Substitutions in a nanobody designed against HesB

A tryptophan on a helix, with strands and loops nearby, marks the site considered here on the Fe-S cluster assembly protein HesB from Paenibacillaceae. The binder is a nanobody. All structures and effects on binding are computed, and nothing has been measured at the bench.

Target sequence: MTFHVTDEAIRNFQHEWGLKEGQYVRIYAKYSGGGSDAFSVGLNVSVEPIDPAIVKTIGGYRFFVEKSDEWIIRDARLSIDSGQEGIFFKL

Starting nanobody: QLQLVESGGGLVQAGGSMRLSCAASGFSDIEIMGWHRQAPGKQRELVAKIVDGKALYDDSVKGRFTISRDNTKNTVYLQMNSLKVEDTAVYYCAALVDLKDRYRLYWGQGTQVTVSS

Computed backbone of the complex, before any changes:
Amino acid sequence: MTFHVTDEAIRNFQHEWGLKEGQYVRIYAKYSGGGSDAFSVGLNVSVEPIDPAIVKTIGGYRFFVEKSDEWIIRDARLSIDSGQEGIFFKL
Amino acid sequence: QLQLVESGGGLVQAGGSMRLSCAASGFSDIEIMGWHRQAPGKQRELVAKIVDGKALYDDSVKGRFTISRDNTKNTVYLQMNSLKVEDTAVYYCAALVDLKDRYRLYWGQGTQVTVSS
């Protein structure tokens, strides 16, 4: 049960998202009503943990997954990365 | 498709007030709207943002600037009070958009704010 946030993503969170030291970042599952994808990975920077399965401090930010979303990281290694096209996810 | 259009900039005396507007059109999945500014010779920096209805400010503008969003018009505003000469900059509207497989930041063309002493 793990996930990784790259140094490029941390720099993007600081500069483009304007996140402050110690700020929480929730990683969660989003469900689309259209298309073939069962879910996509989402981020919420406006909430604090309620019943987290994991909280990791990476680059000064507190990334967490609620127990209801634990399955996202159970059997796959999630990576949060950044490029010229912004923040993206690898499972 | 996404277009961000700023308006409301101009010349104002120190101590004065000014309101900026930014109208967004195109995609409907805007997660964060906010304002950045770039003074001559400096890097572009965050001024204020709205995330899920919550306003966050850079320390240099706290108590003087107020950001608000009208979701019915997909428009964000920056009310700037007690303006200082050091607030002189090009102000850029920014929108962080959820594209499902990624989050990408889009920019307006900018509006000049000049604060005279």

Residues are numbered sequentially along each chain, without an antibody scheme. Every substitution is in the nanobody, and each mutant is compared with the parent sequence, meaning the best design so far.

What happens when K100E and Y103R are made together in CDR3? Predicted binding is far weaker. In the parent, Y103 lies against the target's W17, G42, L43 and F89, hydrogen bonds to the L43 backbone, and pairs backbone to backbone with I87. K100 only grazes the target's K30, S40 and V41. The mutant has no reliable pose. A charged arginine probably suits this largely nonpolar patch poorly, but either substitution could contribute.

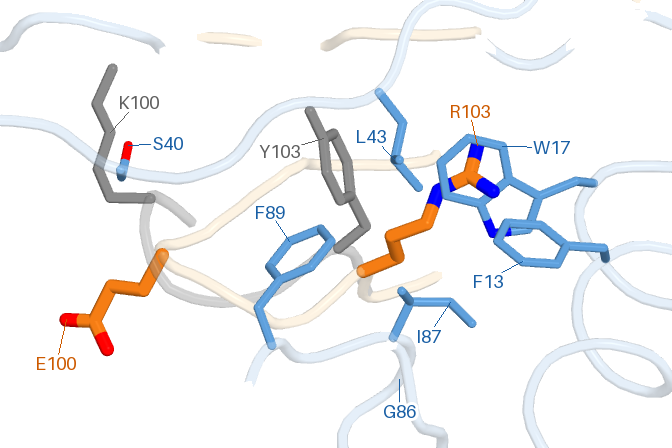
Y103R and K100E overlaid on the parent's pose, with old side chains gray, new ones orange, and target residues including W17, L43 and F89 blue. Throughout, dashed lines are the polar contacts of just the one model drawn; the text goes by what most predictions agree on, which may be fewer bonds.

How does R102H with Y103N fare? It binds much more weakly in the prediction. The parent's R102 rests on the target's E85 and F88, next to the tyrosine's contacts. Both replacements are shorter and may leave those surfaces uncovered, though the model cannot place the mutant well enough to tell.

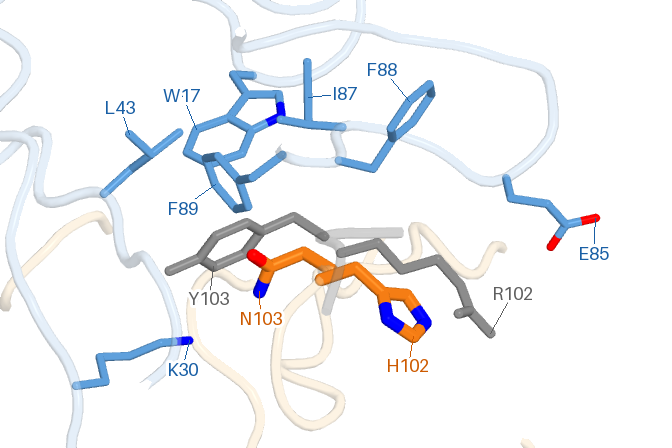
Y103N and R102H overlaid on the parent's pose, near target W17, E85 and F88.

What comes of pairing L96M with Y103L? Predicted binding weakens sharply, with no dependable pose. Both original CDR3 residues touch the target's W17. Leucine at 103 is hydrophobic but lacks the ring and hydroxyl, so nonpolar character alone may be insufficient, although this pair does not separate the two effects.

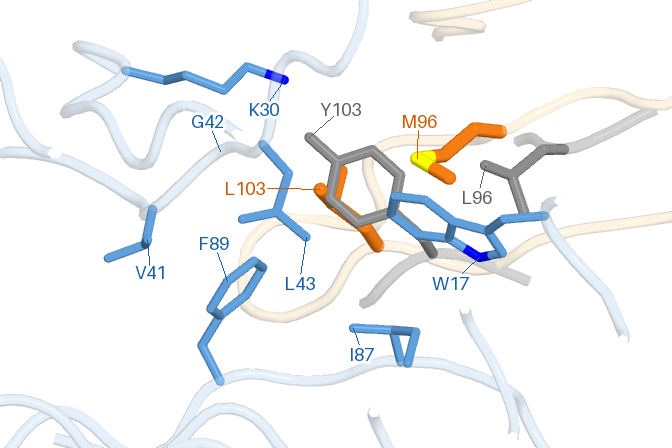
Y103L and L96M with target W17, L43 and F89.

And two histidines, K100H and Y103H? The mutant is predicted to bind far more weakly, and its placement is uncertain. Histidine offers a smaller, more polar ring that may not span the target's W17, L43 and F89 as tyrosine does. The change at 100 may also play a part.

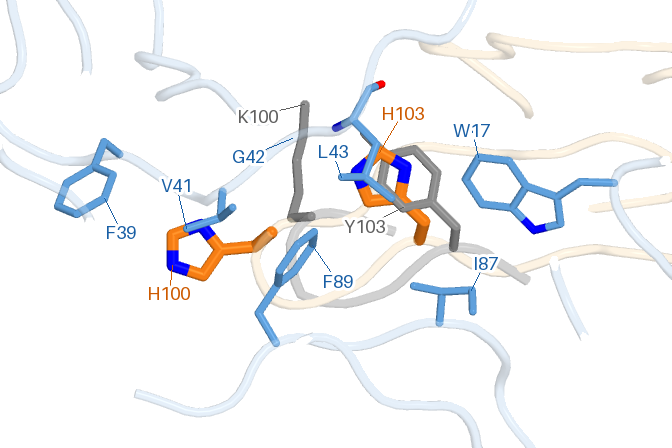
Y103H and K100H with target W17, V41 and L43.

What do D101G and R104S do? They make predicted binding much weaker. In the parent's CDR3, R104 forms a salt bridge with the target's E85, while D101 brushes I87, F88 and F89. No convincing complex remains. Serine cannot supply the charge, and glycine may loosen the loop, so either could be responsible.

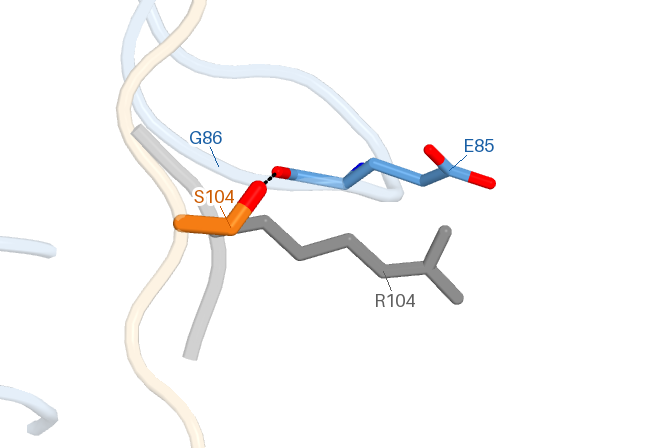
R104S with target E85 and G86.

How does K100R combined with D101N compare? Modelled binding is far weaker, without a trustworthy pose. Both original residues touch the target only lightly, so their contacts do not explain the size of the loss.

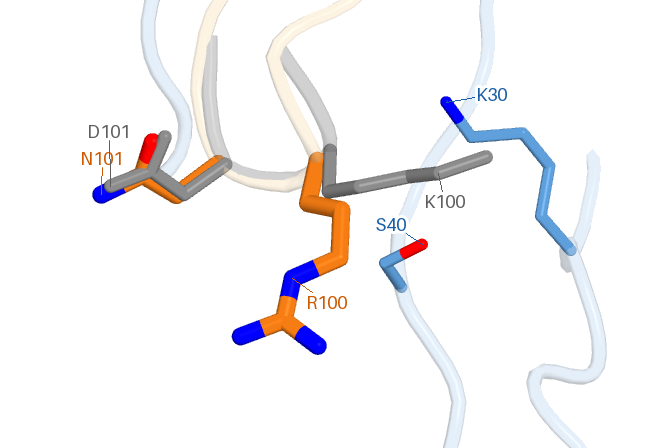
K100R and D101N with target K30 and S40.

What does L96M do alone? Predicted binding is stronger, and this mutant becomes the parent sequence. Leucine contacts the target's W17, whereas the longer, more flexible methionine reaches E16 as well. The nanobody's I32 also settles against W17, and its D52 gains a hydrogen bond to the target's S46. Fuller coverage of the helix plausibly helps. The result also points to Y103L as the problem in the earlier pair.

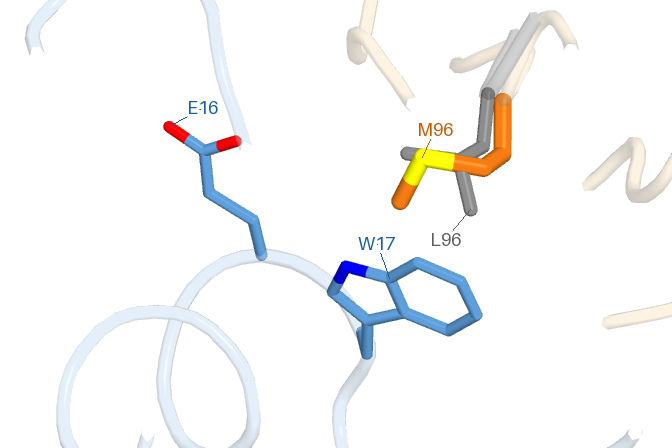
L96M with target E16 and W17.

Does L105I, in CDR3, make a difference? Yes, predicted binding is weaker. Either isomer lies against the target's E16, and the nanobody's D58 even gains a salt bridge to the target's K20. The contacts leave the decline unexplained, though isoleucine's branch close to the backbone may fit less comfortably.

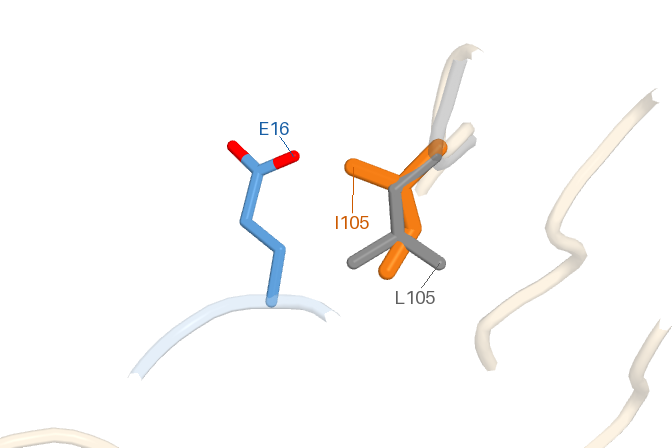
L105I with target E16.

What about K100R by itself? Predicted binding is about the same, and the parent is kept. Arginine retains the charge and skims the target's K30, S40 and V41 as lysine does, while the nanobody's V51 loses its contact with the target's V45. This casts suspicion on D101N in the earlier pairing, although the parent has since changed.

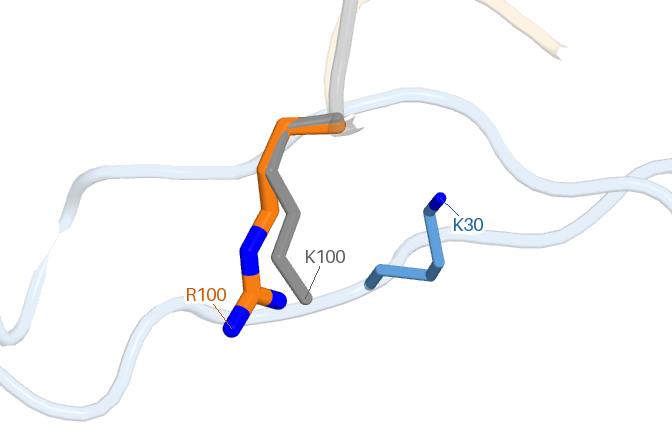
K100R with target K30.

What if K100R is joined by R102G? Now predicted binding is far weaker, and no pose is reliable. In this parent, R102 lies along the target's E85 and F88 and also forms a salt bridge with E85. Since K100R alone changes little, the likely cause is glycine, which removes that side chain and frees the backbone.

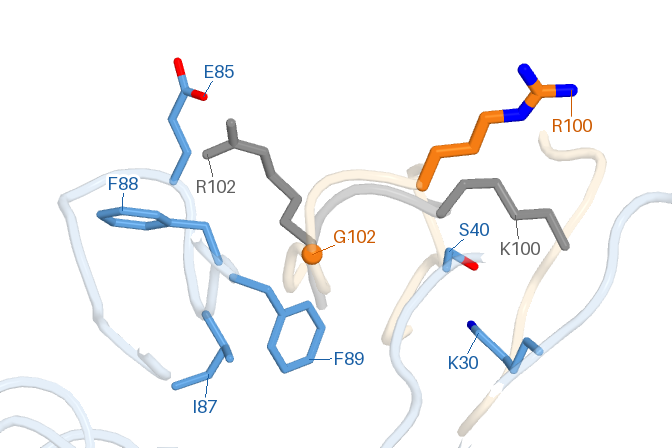
R102G and K100R with target K30, E85 and F88.

How does the CDR2 substitution K49M turn out? It weakens predicted binding. Lysine donates a hydrogen bond to the backbone of the target's W17; methionine cannot, and leans on V45 instead. The nanobody's V51 and D52 lose their contacts, while its E31, H36 and R44 gain contacts with the target's Y28, W17 and E16, respectively. These additions apparently do not make up for what is lost.

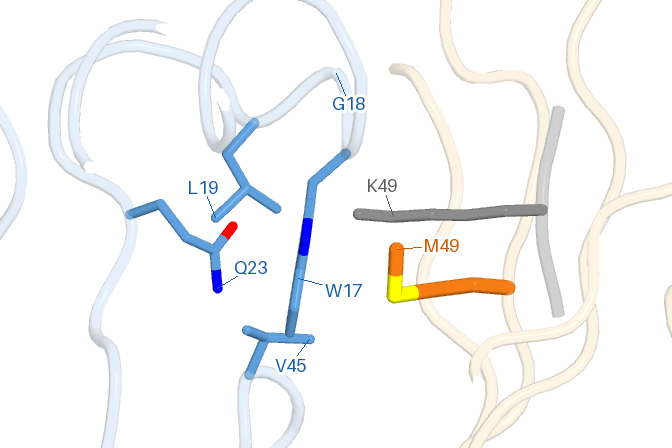
K49M with target W17, G18 and V45.

What follows from R102D? Much weaker binding is predicted, with no settled pose. A short acid replaces the long, basic side chain that meets the target's E85 and F88. It would probably repel E85 and cover less of F88.

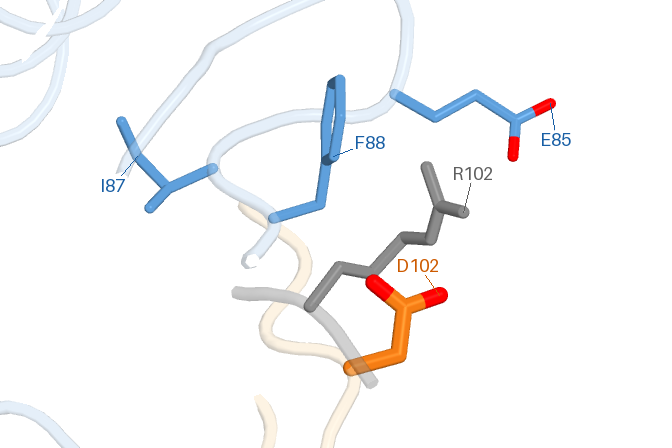
R102D overlaid on the parent's pose, near target E85, I87 and F88.

And an aromatic residue there, R102Y? Predicted binding is again far weaker. Tyrosine still sits against the target's E85 and F88, but the salt bridge is gone. This suggests that covering the surface is not enough and that arginine's charge matters.

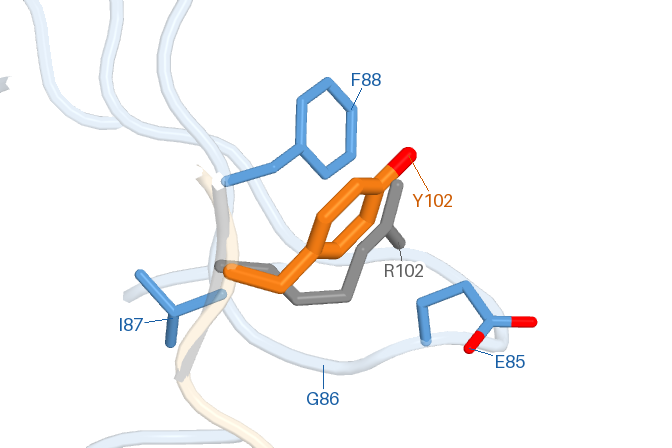
R102Y with target E85 and F88.

What is the effect of D98N in CDR3? Computed binding becomes far weaker. Aspartate forms a salt bridge with the target's K30, whereas asparagine only grazes K30 and V41. The nanobody's E31 and D58 gain salt bridges to the target's K30 and K20, and its D52 loses the bond to S46. As the two side chains are similar in size, a negative charge at this particular position seems important.

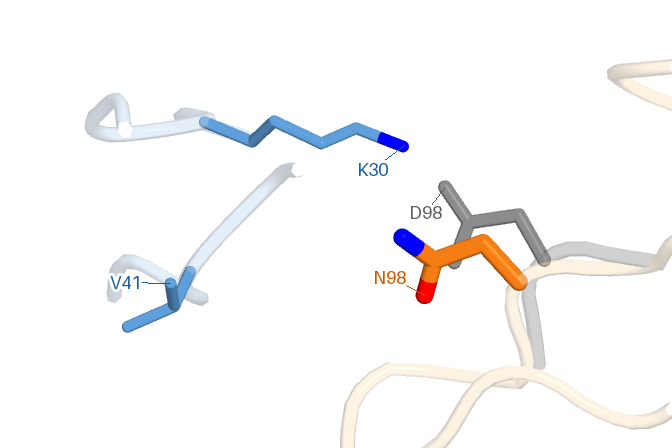
D98N with target K30 and V41.

Where does R102L leave the design? It has much weaker predicted binding and cannot be placed with confidence. Leucine could in principle rest on the target's F88, but it offers no charge to E85, a lack it shares with glycine and tyrosine.

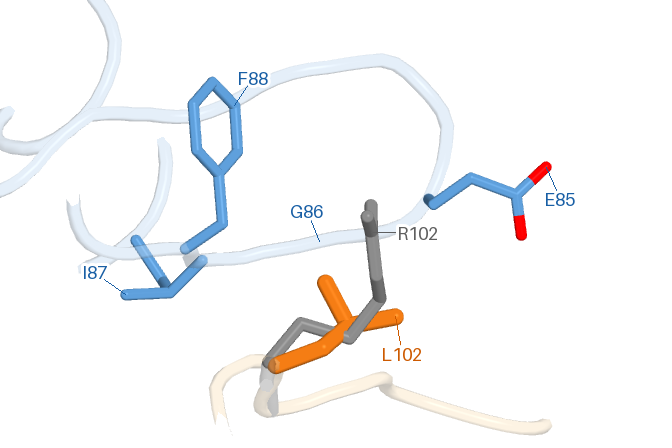
R102L with target E85 and F88.

How do D101N and Y103F behave together? Binding is predicted to be far weaker, with no dependable pose. Phenylalanine keeps the ring but lacks the hydroxyl that presumably bonds to the backbone of the target's L43. D101N is already under suspicion, however, so the loss cannot be assigned to the hydroxyl.

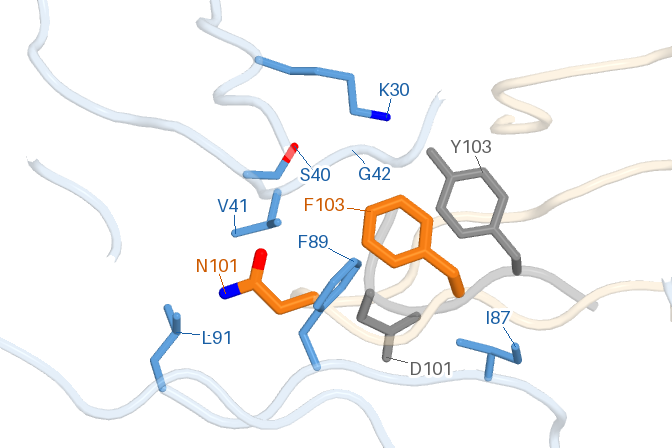
Y103F and D101N with target G42, I87 and F89.

What happens with L56E and M96L? Predicted binding is stronger, and both are carried into the new parent sequence. In CDR2, L56 has no steady contact, while glutamate lightly touches the target's G18 and K20. Restoring leucine at 96 keeps the contact with W17 but gives up E16, and the nanobody's I32 and V51 ease away from the target. This mutant differs from the start only by L56E, so that substitution accounts for its advantage over the start. Attraction to K20 is a plausible reason, though no salt bridge is seen.

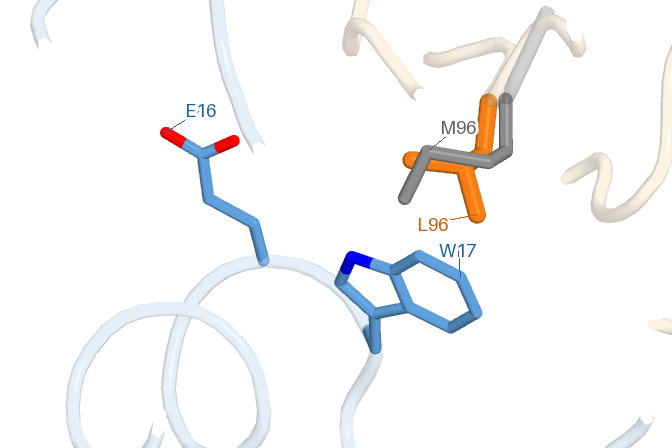
M96L with target E16 and W17.

What results from D52L with Y103W? The pair makes predicted binding much weaker and leaves the pose uncertain. In the parent, D52 of CDR2 only brushes the target's S46. Tryptophan may be too bulky for the tyrosine's place among the target's W17, L43 and F89, but its effect is not isolated.

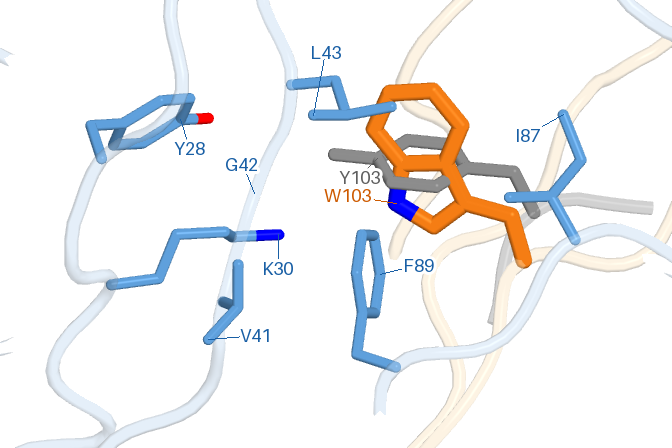
Y103W with target G42, L43 and F89.

How does I32F with L105I compare? Predicted binding is essentially unchanged, so the parent stays. In CDR1, phenylalanine rests on the target's W17, which isoleucine scarcely reaches. Position 105 still meets the target's E16, now joined by the nanobody's W107. The ring may offset the cost that L105I shows on the previous parent, but I32F is not tested alone.

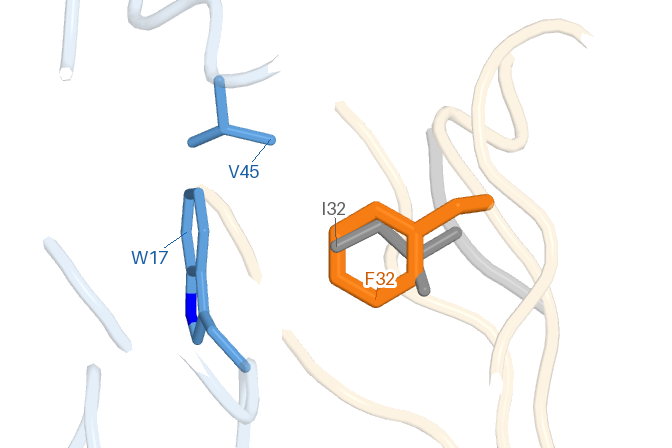
I32F with target W17 and V45.

The best design overall is the starting nanobody with L56E, and its predicted binding is far stronger than that of the start.

Its sequence: QLQLVESGGGLVQAGGSMRLSCAASGFSDIEIMGWHRQAPGKQRELVAKIVDGKAEYDDSVKGRFTISRDNTKNTVYLQMNSLKVEDTAVYYCAALVDLKDRYRLYWGQGTQVTVSS

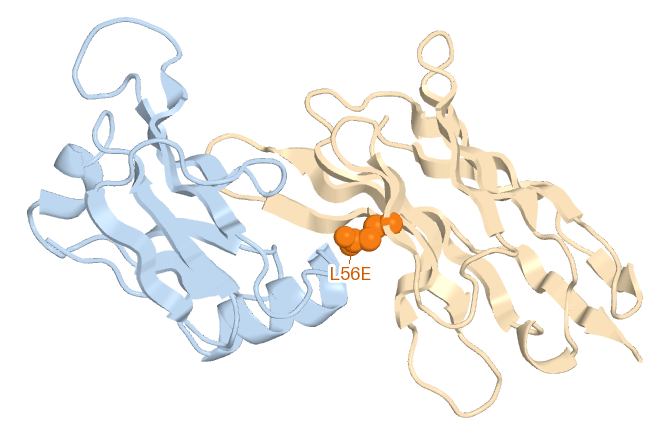
The whole final complex, with the target pale blue, the nanobody pale orange and the L56E side chain as orange spheres.

The predictions favor an interface carried mainly by CDR3. At its center, Y103 covers the target's W17, G42, L43 and F89 and bonds to the backbones of L43 and I87. Every mutant replacing it fares far worse, though each also carries a second substitution. Around it, the favored residues are an aspartate at 98 for the target's K30, an arginine at 102 for E85 and F88, and probably another at 104 beside E85. Leucine or methionine at 96 suits the target's W17, and leucine at 105 suits E16. In CDR2, the predictions favor lysine at 49, bonding to the target's backbone at W17 and G18, and glutamate at 56 near K20.

Position 100 accepts lysine or arginine. The predictions argue against removing the charge at 49, 98 or 102, and advise caution at D101 despite its light contact. New contacts elsewhere are no assurance of stronger predicted binding when one of these interactions is lost.